# A minibinder against an Alteromonadaceae peptidyl-prolyl cis-trans isomerase

Target isomerase: MCSFNIALAEQFQFEIQQPNANLYSNGANHPSENYRKGQAFLMANAKKQGVVTTRSGLQYKILRKGKGQYPKSYNQVKVFYQGKTLDNKVFDSNINQKPITFGLNQVIKGWTEGLTKVSEGGRIELYIPSDLAYGAKGAPPAIGQHETLIFVIDLIKVY

Starting binder, 64 residues: MSKLVRLKLIVTFKNGEEKTFSKTYIHDENQDPLSIRRQLLRRAKKYAKKNGLKPKDHKVELEN

Here is the predicted structure of the unmutated complex.
Amino acid sequence: MCSFNIALAEQFQFEIQQPNANLYSNGANHPSENYRKGQAFLMANAKKQGVVTTRSGLQYKILRKGKGQYPKSYNQVKVFYQGKTLDNKVFDSNINQKPITFGLNQVIKGWTEGLTKVSEGGRIELYIPSDLAYGAKGAPPAIGQHETLIFVIDLIKVY
Amino acid sequence: MSKLVRLKLIVTFKNGEEKTFSKTYIHDENQDPLSIRRQLLRRAKKYAKKNGLKPKDHKVELEN
């Protein structure tokens, strides 16, 4: 039963990872640029096939339909995920580790809403405006102010 | 109730040792399990380097 991990690794290997030598100069140093880049990205991304924009401004694309239940915001979800900034810098991932369980009411707003759009066994890509992520403060050092984030999440189990 | 949360990162090293890194925090838009996990992973990495250890895996537990 290792097909989930293999498929997740294949998905993430699809995206080319660029080394980022400027770890000390994250988006916190360029907040108006980060906001402008995010808005431009989301505007263009909303036109792409398969991308849905919700009323909150969250955008998502279903990469693989699941066969199980859809989570509710009060559920716990077991996931593999990879998160990156618009510069394609991966700031967090567990794709080569054990899956992790989170309460949906304990994560960023973009996850809380986004994971309700995919069913158990599915995979979703989230394009999260900064207001639904870490906002004006960011989450230094990895995530600067006003950063738009991209996550690919494999929903393993709903509890 | 949900104001104060403790996140535990339980790291297993390749030599069989196990160490728990934890942080108690108030959940808000900038302090959530994803960001706190990243903070604890950085602490675990520093600890491993200082002690000549290599991480094998970890798990995350939340407490209130």

The target site combines strand residues, including Y81, F91, D92, I100, F102 and F151, with helical W111 and loops bearing Q97, N105 to I108, Y134 and P141. All structures and outcomes here are predictions, untested by experiment. Substitutions are always in the binder, and each step is compared with the baseline, the best design so far.

## The third strand and the helix

Step 1, N30->D/R38->K/L62->Y, is computed to be unfavorable. Neither the starting binder nor this variant settles into a reliable pose, so contacts offer no explanation.

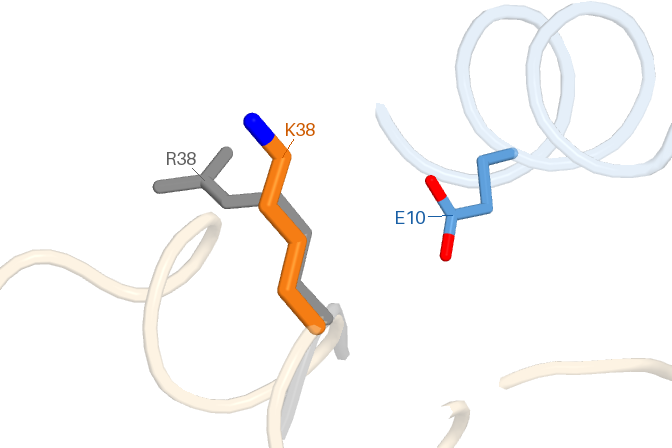
R38->K near target E10, with the old side chain gray, the new one orange and target residues blue. These views use one predicted model apiece and draw its polar contacts as dashes; some don't hold up in repeat predictions, and the text doesn't count them.

In step 2, L62->I, the modelled interface improves. A defined pose emerges, with I62 on the third strand resting against target F102. Isoleucine branches near the backbone and favors strands, which may help present this hydrophobic surface. I62 enters the baseline.

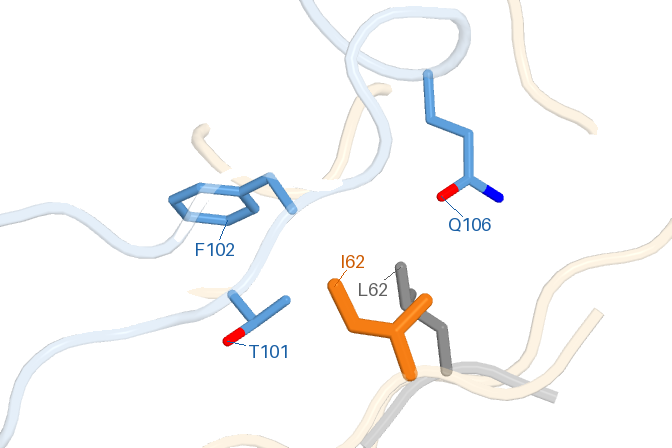
L62->I beside target T101, F102 and Q106.

Step 3, N30->L/R38->H/L41->Y, is computed to be strongly unfavorable, and the pose becomes uncertain. In the baseline, binder N30 hydrogen-bonds to the target backbone at Y134 and G138, while binder R38 forms a salt bridge with target D92; L41 has no lasting contact. Leucine lacks a polar side chain and histidine is short and mostly neutral, so either could contribute.

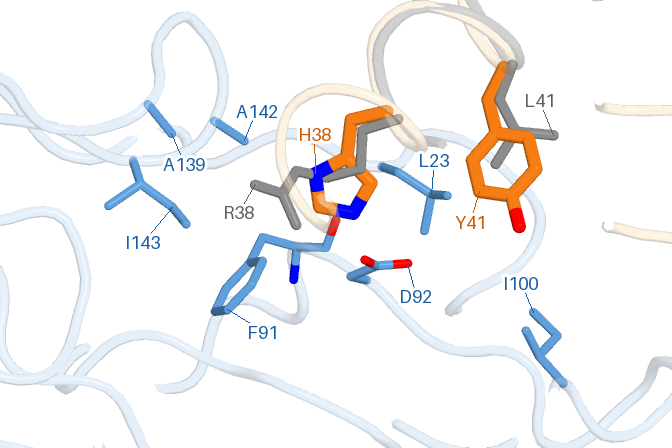
R38->H/L41->Y on the baseline pose, near target F91, D92 and I100.

With R37->E in step 4, the modelled interface deteriorates sharply. Helical R37 pairs with target D92, hydrogen-bonds to Y81, Q97 and the S93 backbone, and lies against I100. The glutamate variant has no dependable pose, plausibly because it removes these hydrogen-bond donors and brings a negative charge toward D92.

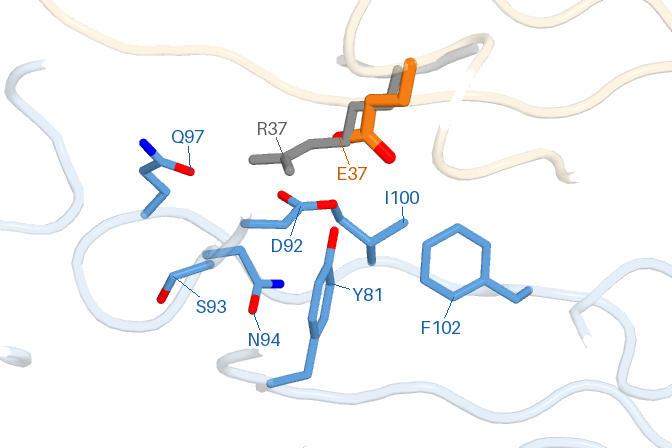
R37->E on the baseline pose, among target Y81, D92, S93 and Q97.

## Around the target's Q106 loop

Step 5, H27->N, is computed to be strongly favorable, and N27 is kept. Both residues, in the binder loop before the helix, lie against target Q106 and hydrogen-bond to its backbone. The smaller amide may fit better, but the contacts do not explain the gain.

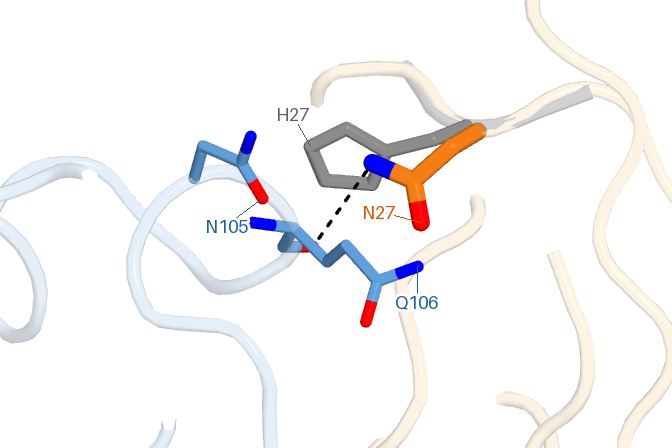
H27->N beside target N105 and Q106.

The modelled interface improves with V5->F/Y25->F/P33->A in step 6, and all three are retained. F5 packs against target Q106, which valine only grazes, and F25 now brushes it. A33 preserves proline's packing on target F102 and Q106 and adds a backbone hydrogen bond to Q106, probably through the amide hydrogen that proline lacks.

The binder loop also adjusts: N27 trades its bond to the target backbone at Q106 for bonds at N105 and V107, D32 gains packing on target V107, and N30 loses its bonds to target Y134 and G138. No single substitution can be credited.

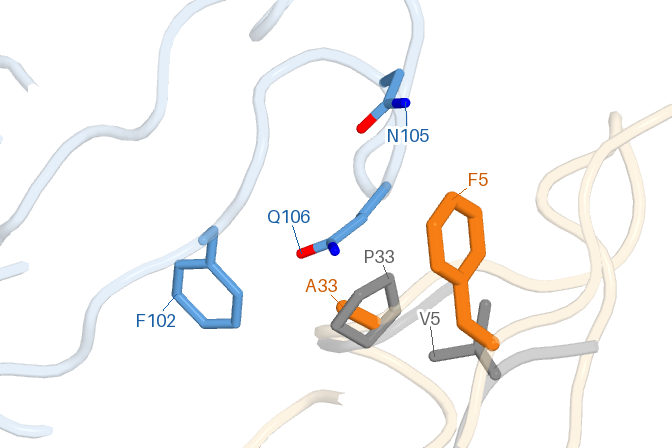
P33->A/V5->F beside target F102, N105 and Q106.

## The helix and its supporting strands

Step 7, R42->K, is computed to be neutral. Helical R42 rests on target P141, whereas lysine hardly reaches it, suggesting that this contact contributes little.

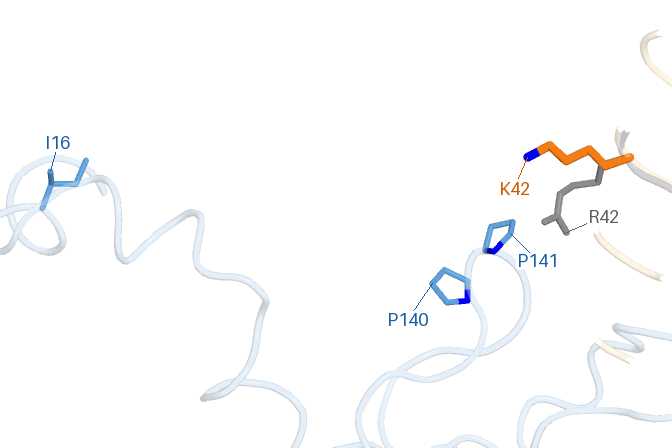
R42->K near target P140 and P141.

Step 8 introduces F5->L/L41->G/P55->A, and the modelled interface deteriorates markedly. L5 still meets target Q106, and positions 41 and 55 still lack stable target contacts, yet the pose shifts. Binder L34 exchanges target F151 for V107, while N27 and R37 lose their bonds to the target backbone at V107 and S93, respectively. Glycine may loosen the helix, although its effect is not isolated.

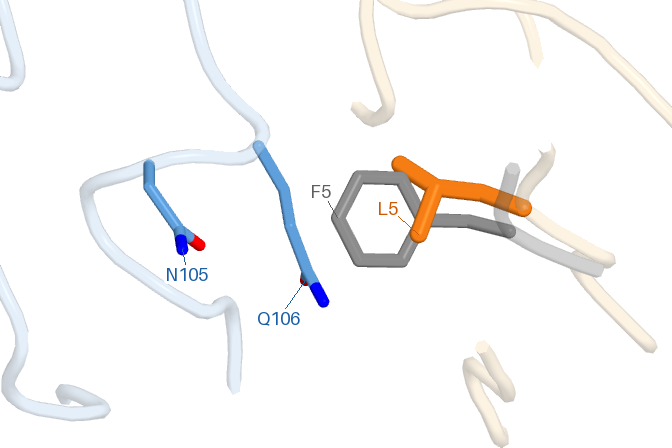
F5->L beside target N105 and Q106.

F25->Y/E29->G/I62->L, step 9, is computed to be unfavorable. Each position keeps its partners: 25 grazes target Q106, 29 grazes target A133 and Y134, and 62 packs on target F102 and Q106. Binder F5 gains contact with target N105, but R37 loses its bond to the target's S93 backbone, hinting at a change in seating.

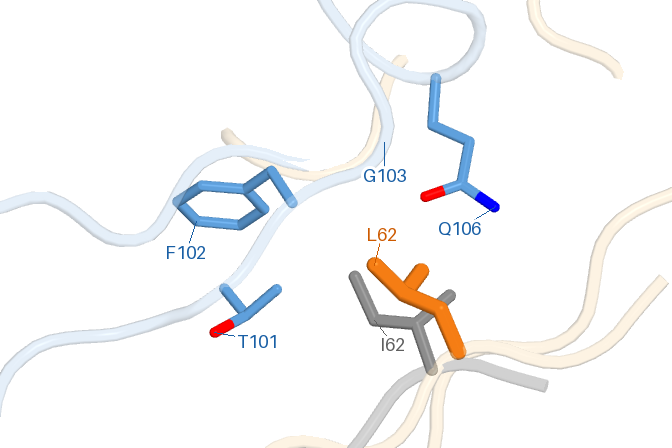
I62->L near target T101, F102, G103 and Q106.

Under V11->S/A33->M/L34->W in step 10, the modelled interface deteriorates severely, leaving no reliable pose. Baseline L34 nestles among target Y81, F102, W111 and F151, with A33 close against the target's Q106 backbone. Larger side chains may overcrowd this region. V11 has no persistent target contact, though serine could weaken its strand.

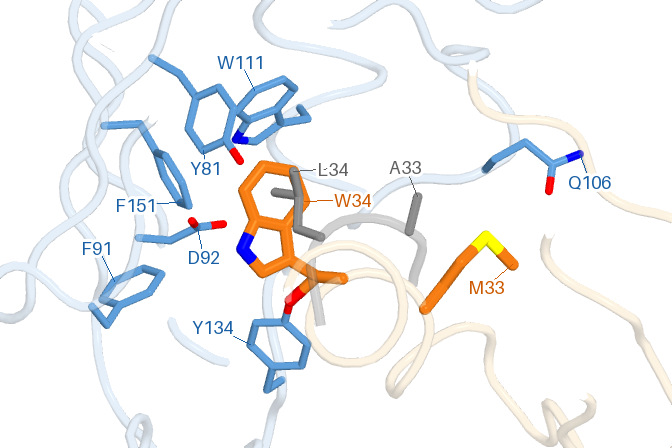
L34->W/A33->M near target Y81, Q106, W111 and F151.

Step 11, P55->W, leaves the modelled interface essentially unchanged and is not kept. Neither residue in this binder loop holds a contact with the target. Binder H58 gains a hydrogen bond to target Q97, without evident benefit.

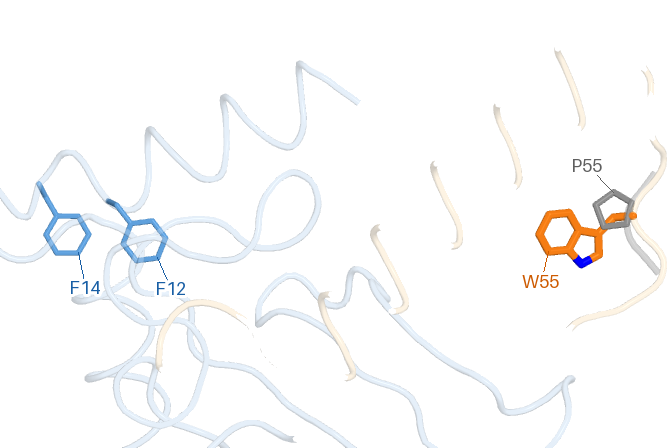
P55->W with target F12 and F14.

## The polar patch around target D92

Step 12, R37->F, is computed to be strongly unfavorable. Phenylalanine preserves packing on target I100 but gives up the salt bridge and hydrogen bonds, and binder L34 loses contact with target F151. Hydrophobic bulk apparently cannot replace the guanidinium group.

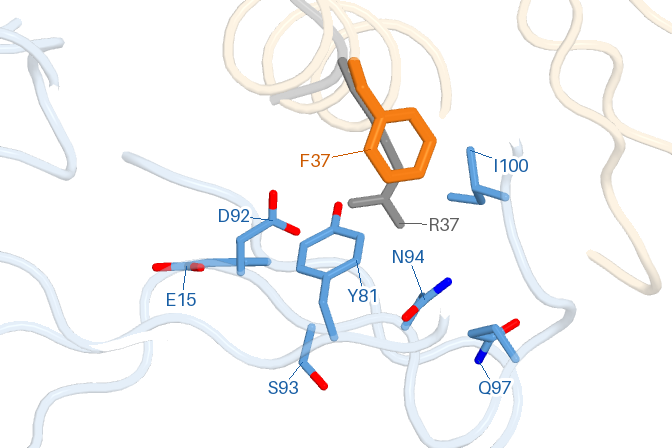
R37->F among target Y81, D92, Q97 and I100.

With R37->A in step 13, the modelled interface deteriorates greatly and no convincing pose remains. Alanine adds neither bulk nor opposing charge, so the loss of arginine's polar network is the likeliest cause common to all three replacements.

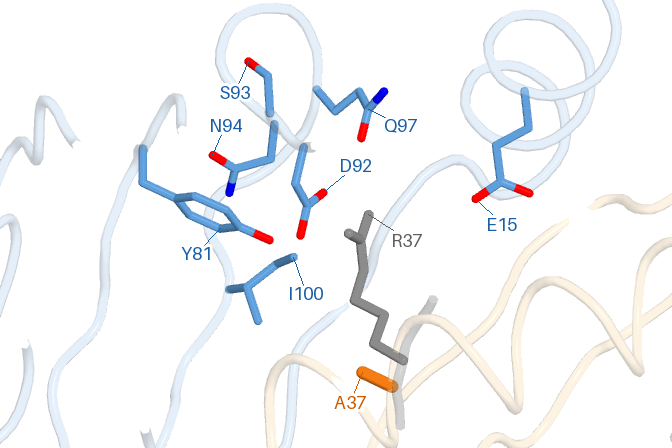
R37->A among target Y81, D92, S93 and I100.

## The flanking strand and helix surface

I62->L alone, in step 14, is computed to be unfavorable. Leucine still packs on target F102 and Q106, but as in step 9, binder F5 gains target N105 and R37 loses the target's S93 backbone. This substitution could therefore account for that earlier result, and side-chain shape at 62 appears to influence seating elsewhere.

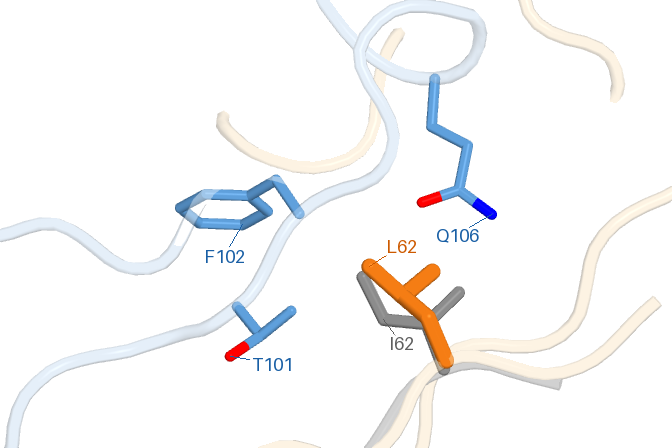
I62->L beside target T101, F102 and Q106.

The modelled interface holds level with K45->V in step 15, and the baseline stays. Neither side chain at this helical position engages the target consistently, which probably explains the tolerance.

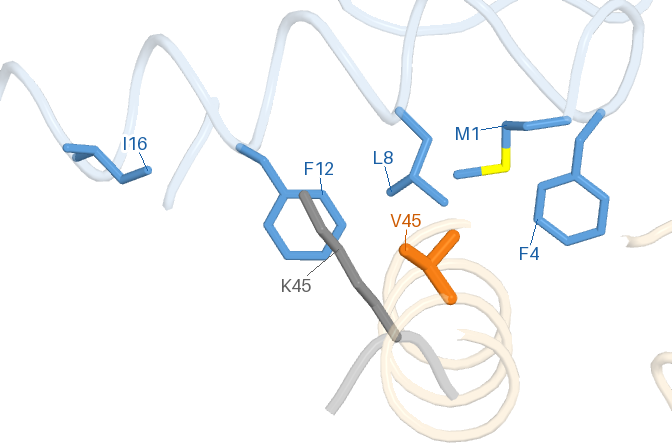
K45->V with target F4, L8, F12 and I16.

## The binder loop and the adjoining helix

Step 16, F5->Q/N27->L/K56->L, is computed to be highly unfavorable. Q5 keeps packing on target Q106 and adds a hydrogen bond to it, while position 56 stays out of steady contact. L27 retains only packing on Q106, forfeiting the bonds to the target's N105 and V107 backbone. Binder N30 regains its bond to target Y134, but R37 loses its bond to target S93. The missing amide at 27 is a plausible, unisolated cause.

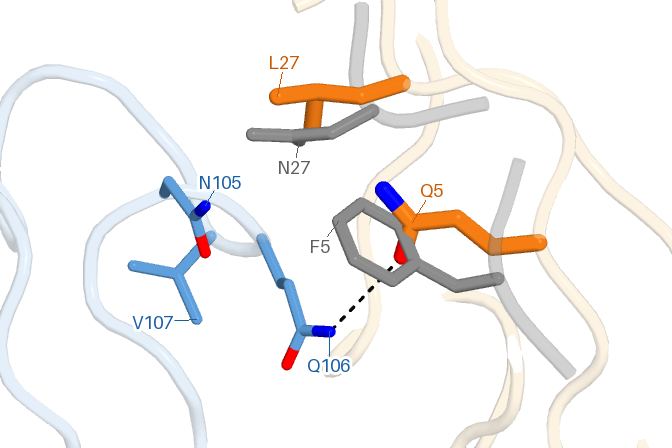
N27->L/F5->Q beside target N105, Q106 and V107.

In step 17, L34->K/R38->K/H58->M, the modelled interface deteriorates drastically and the pose is unresolved. Lysine at 34 would bury a charge in the target's aromatic pocket. At 38 it keeps the charge but may not reproduce arginine's contacts with target F91, D92 and Y134. H58, which rests on target Q97, changes too, so the cause remains shared or uncertain.

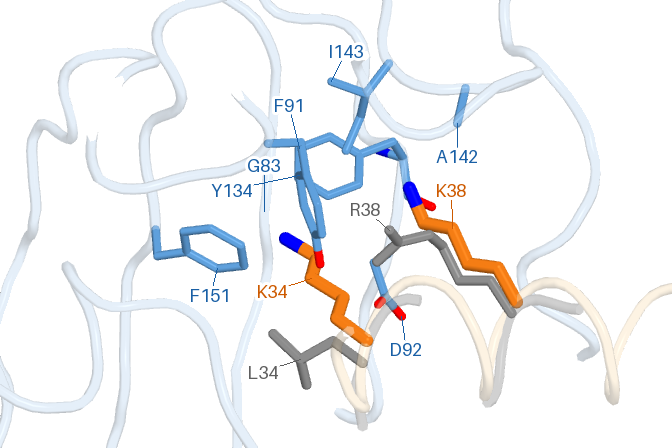
L34->K/R38->K on the baseline pose, near target F91, D92, Y134 and F151.

Step 18 combines F25->M/R38->E/R42->I and is computed to be strongly unfavorable, with no trustworthy pose. F25 only brushes target Q106, and R42's contact with target P141 seemed dispensable in step 7. Suspicion falls on E38, which would turn the salt bridge with target D92 into repulsion.

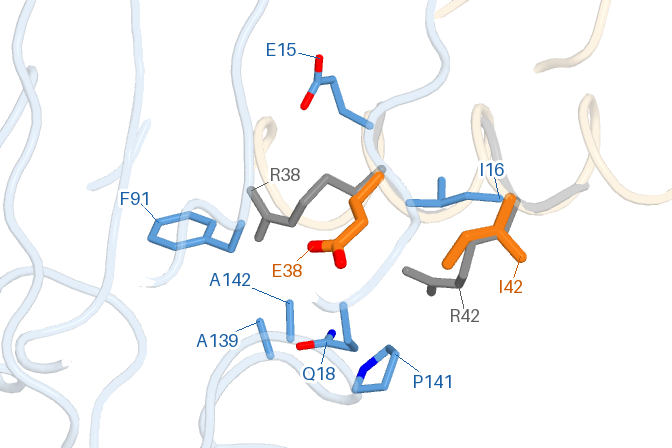
R38->E/R42->I on the baseline pose, near target F91, A139 and P141.

With D32->S/R42->H/I62->L in step 19, the modelled interface deteriorates steeply, and no defined pose survives. Baseline D32 packs against target V107, I108 and Y134, hydrogen-bonding to Y134 and the I108 backbone; serine may be too short to span them. L62 alone costs less, which suggests an added penalty from S32 or from H42, which replaces the arginine resting on target P141.

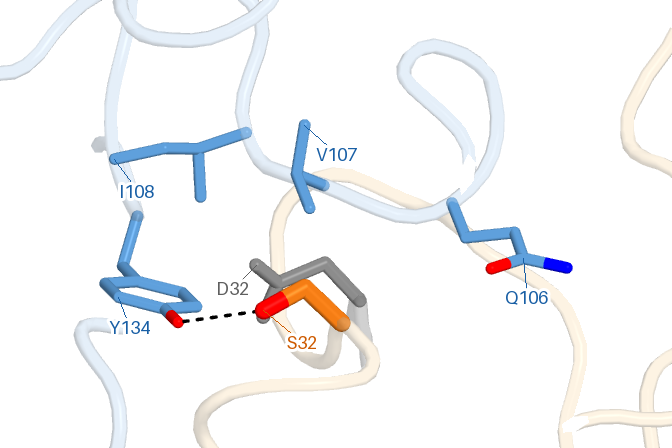
D32->S beside target Q106, V107, I108 and Y134.

## What the target asks of a binder

The best design, from step 6, carries V5->F/Y25->F/H27->N/P33->A/L62->I. Its predicted interface is confident and far better than the starting one.

Final binder: MSKLFRLKLIVTFKNGEEKTFSKTFINDENQDALSIRRQLLRRAKKYAKKNGLKPKDHKVEIEN

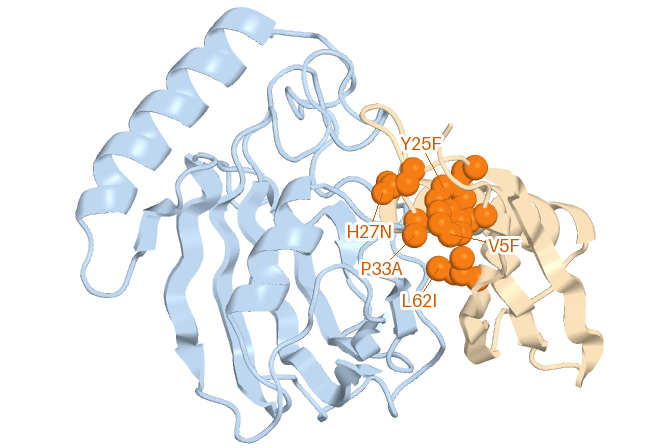
The whole complex, with the target pale blue, the binder pale orange and side chains that differ from the start as orange spheres.

The predictions favor a helix that places arginine at 37 against target D92 and its polar neighbors, asparagine at 27 beside the target's Q106 loop, and isoleucine at 62 on target F102. Single substitutions support each of these choices.

Contacts and combined substitutions further suggest keeping, in the binder, leucine at 34 for the aromatic pocket, arginine at 38 for target D92, aspartate at 32 for target I108 and Y134, a small residue with a free backbone amide at 33, and phenylalanine at 5 against target Q106. Binder positions 42, 45 and 55 tolerate the single changes tried.

The clearest things to avoid are replacing R37 and returning to leucine at 62. Acidic side chains facing target D92, added bulk at 33, bulk or charge at 34, a nonpolar residue at 27 and glycine within the helix all appear in designs with poorer predicted interfaces.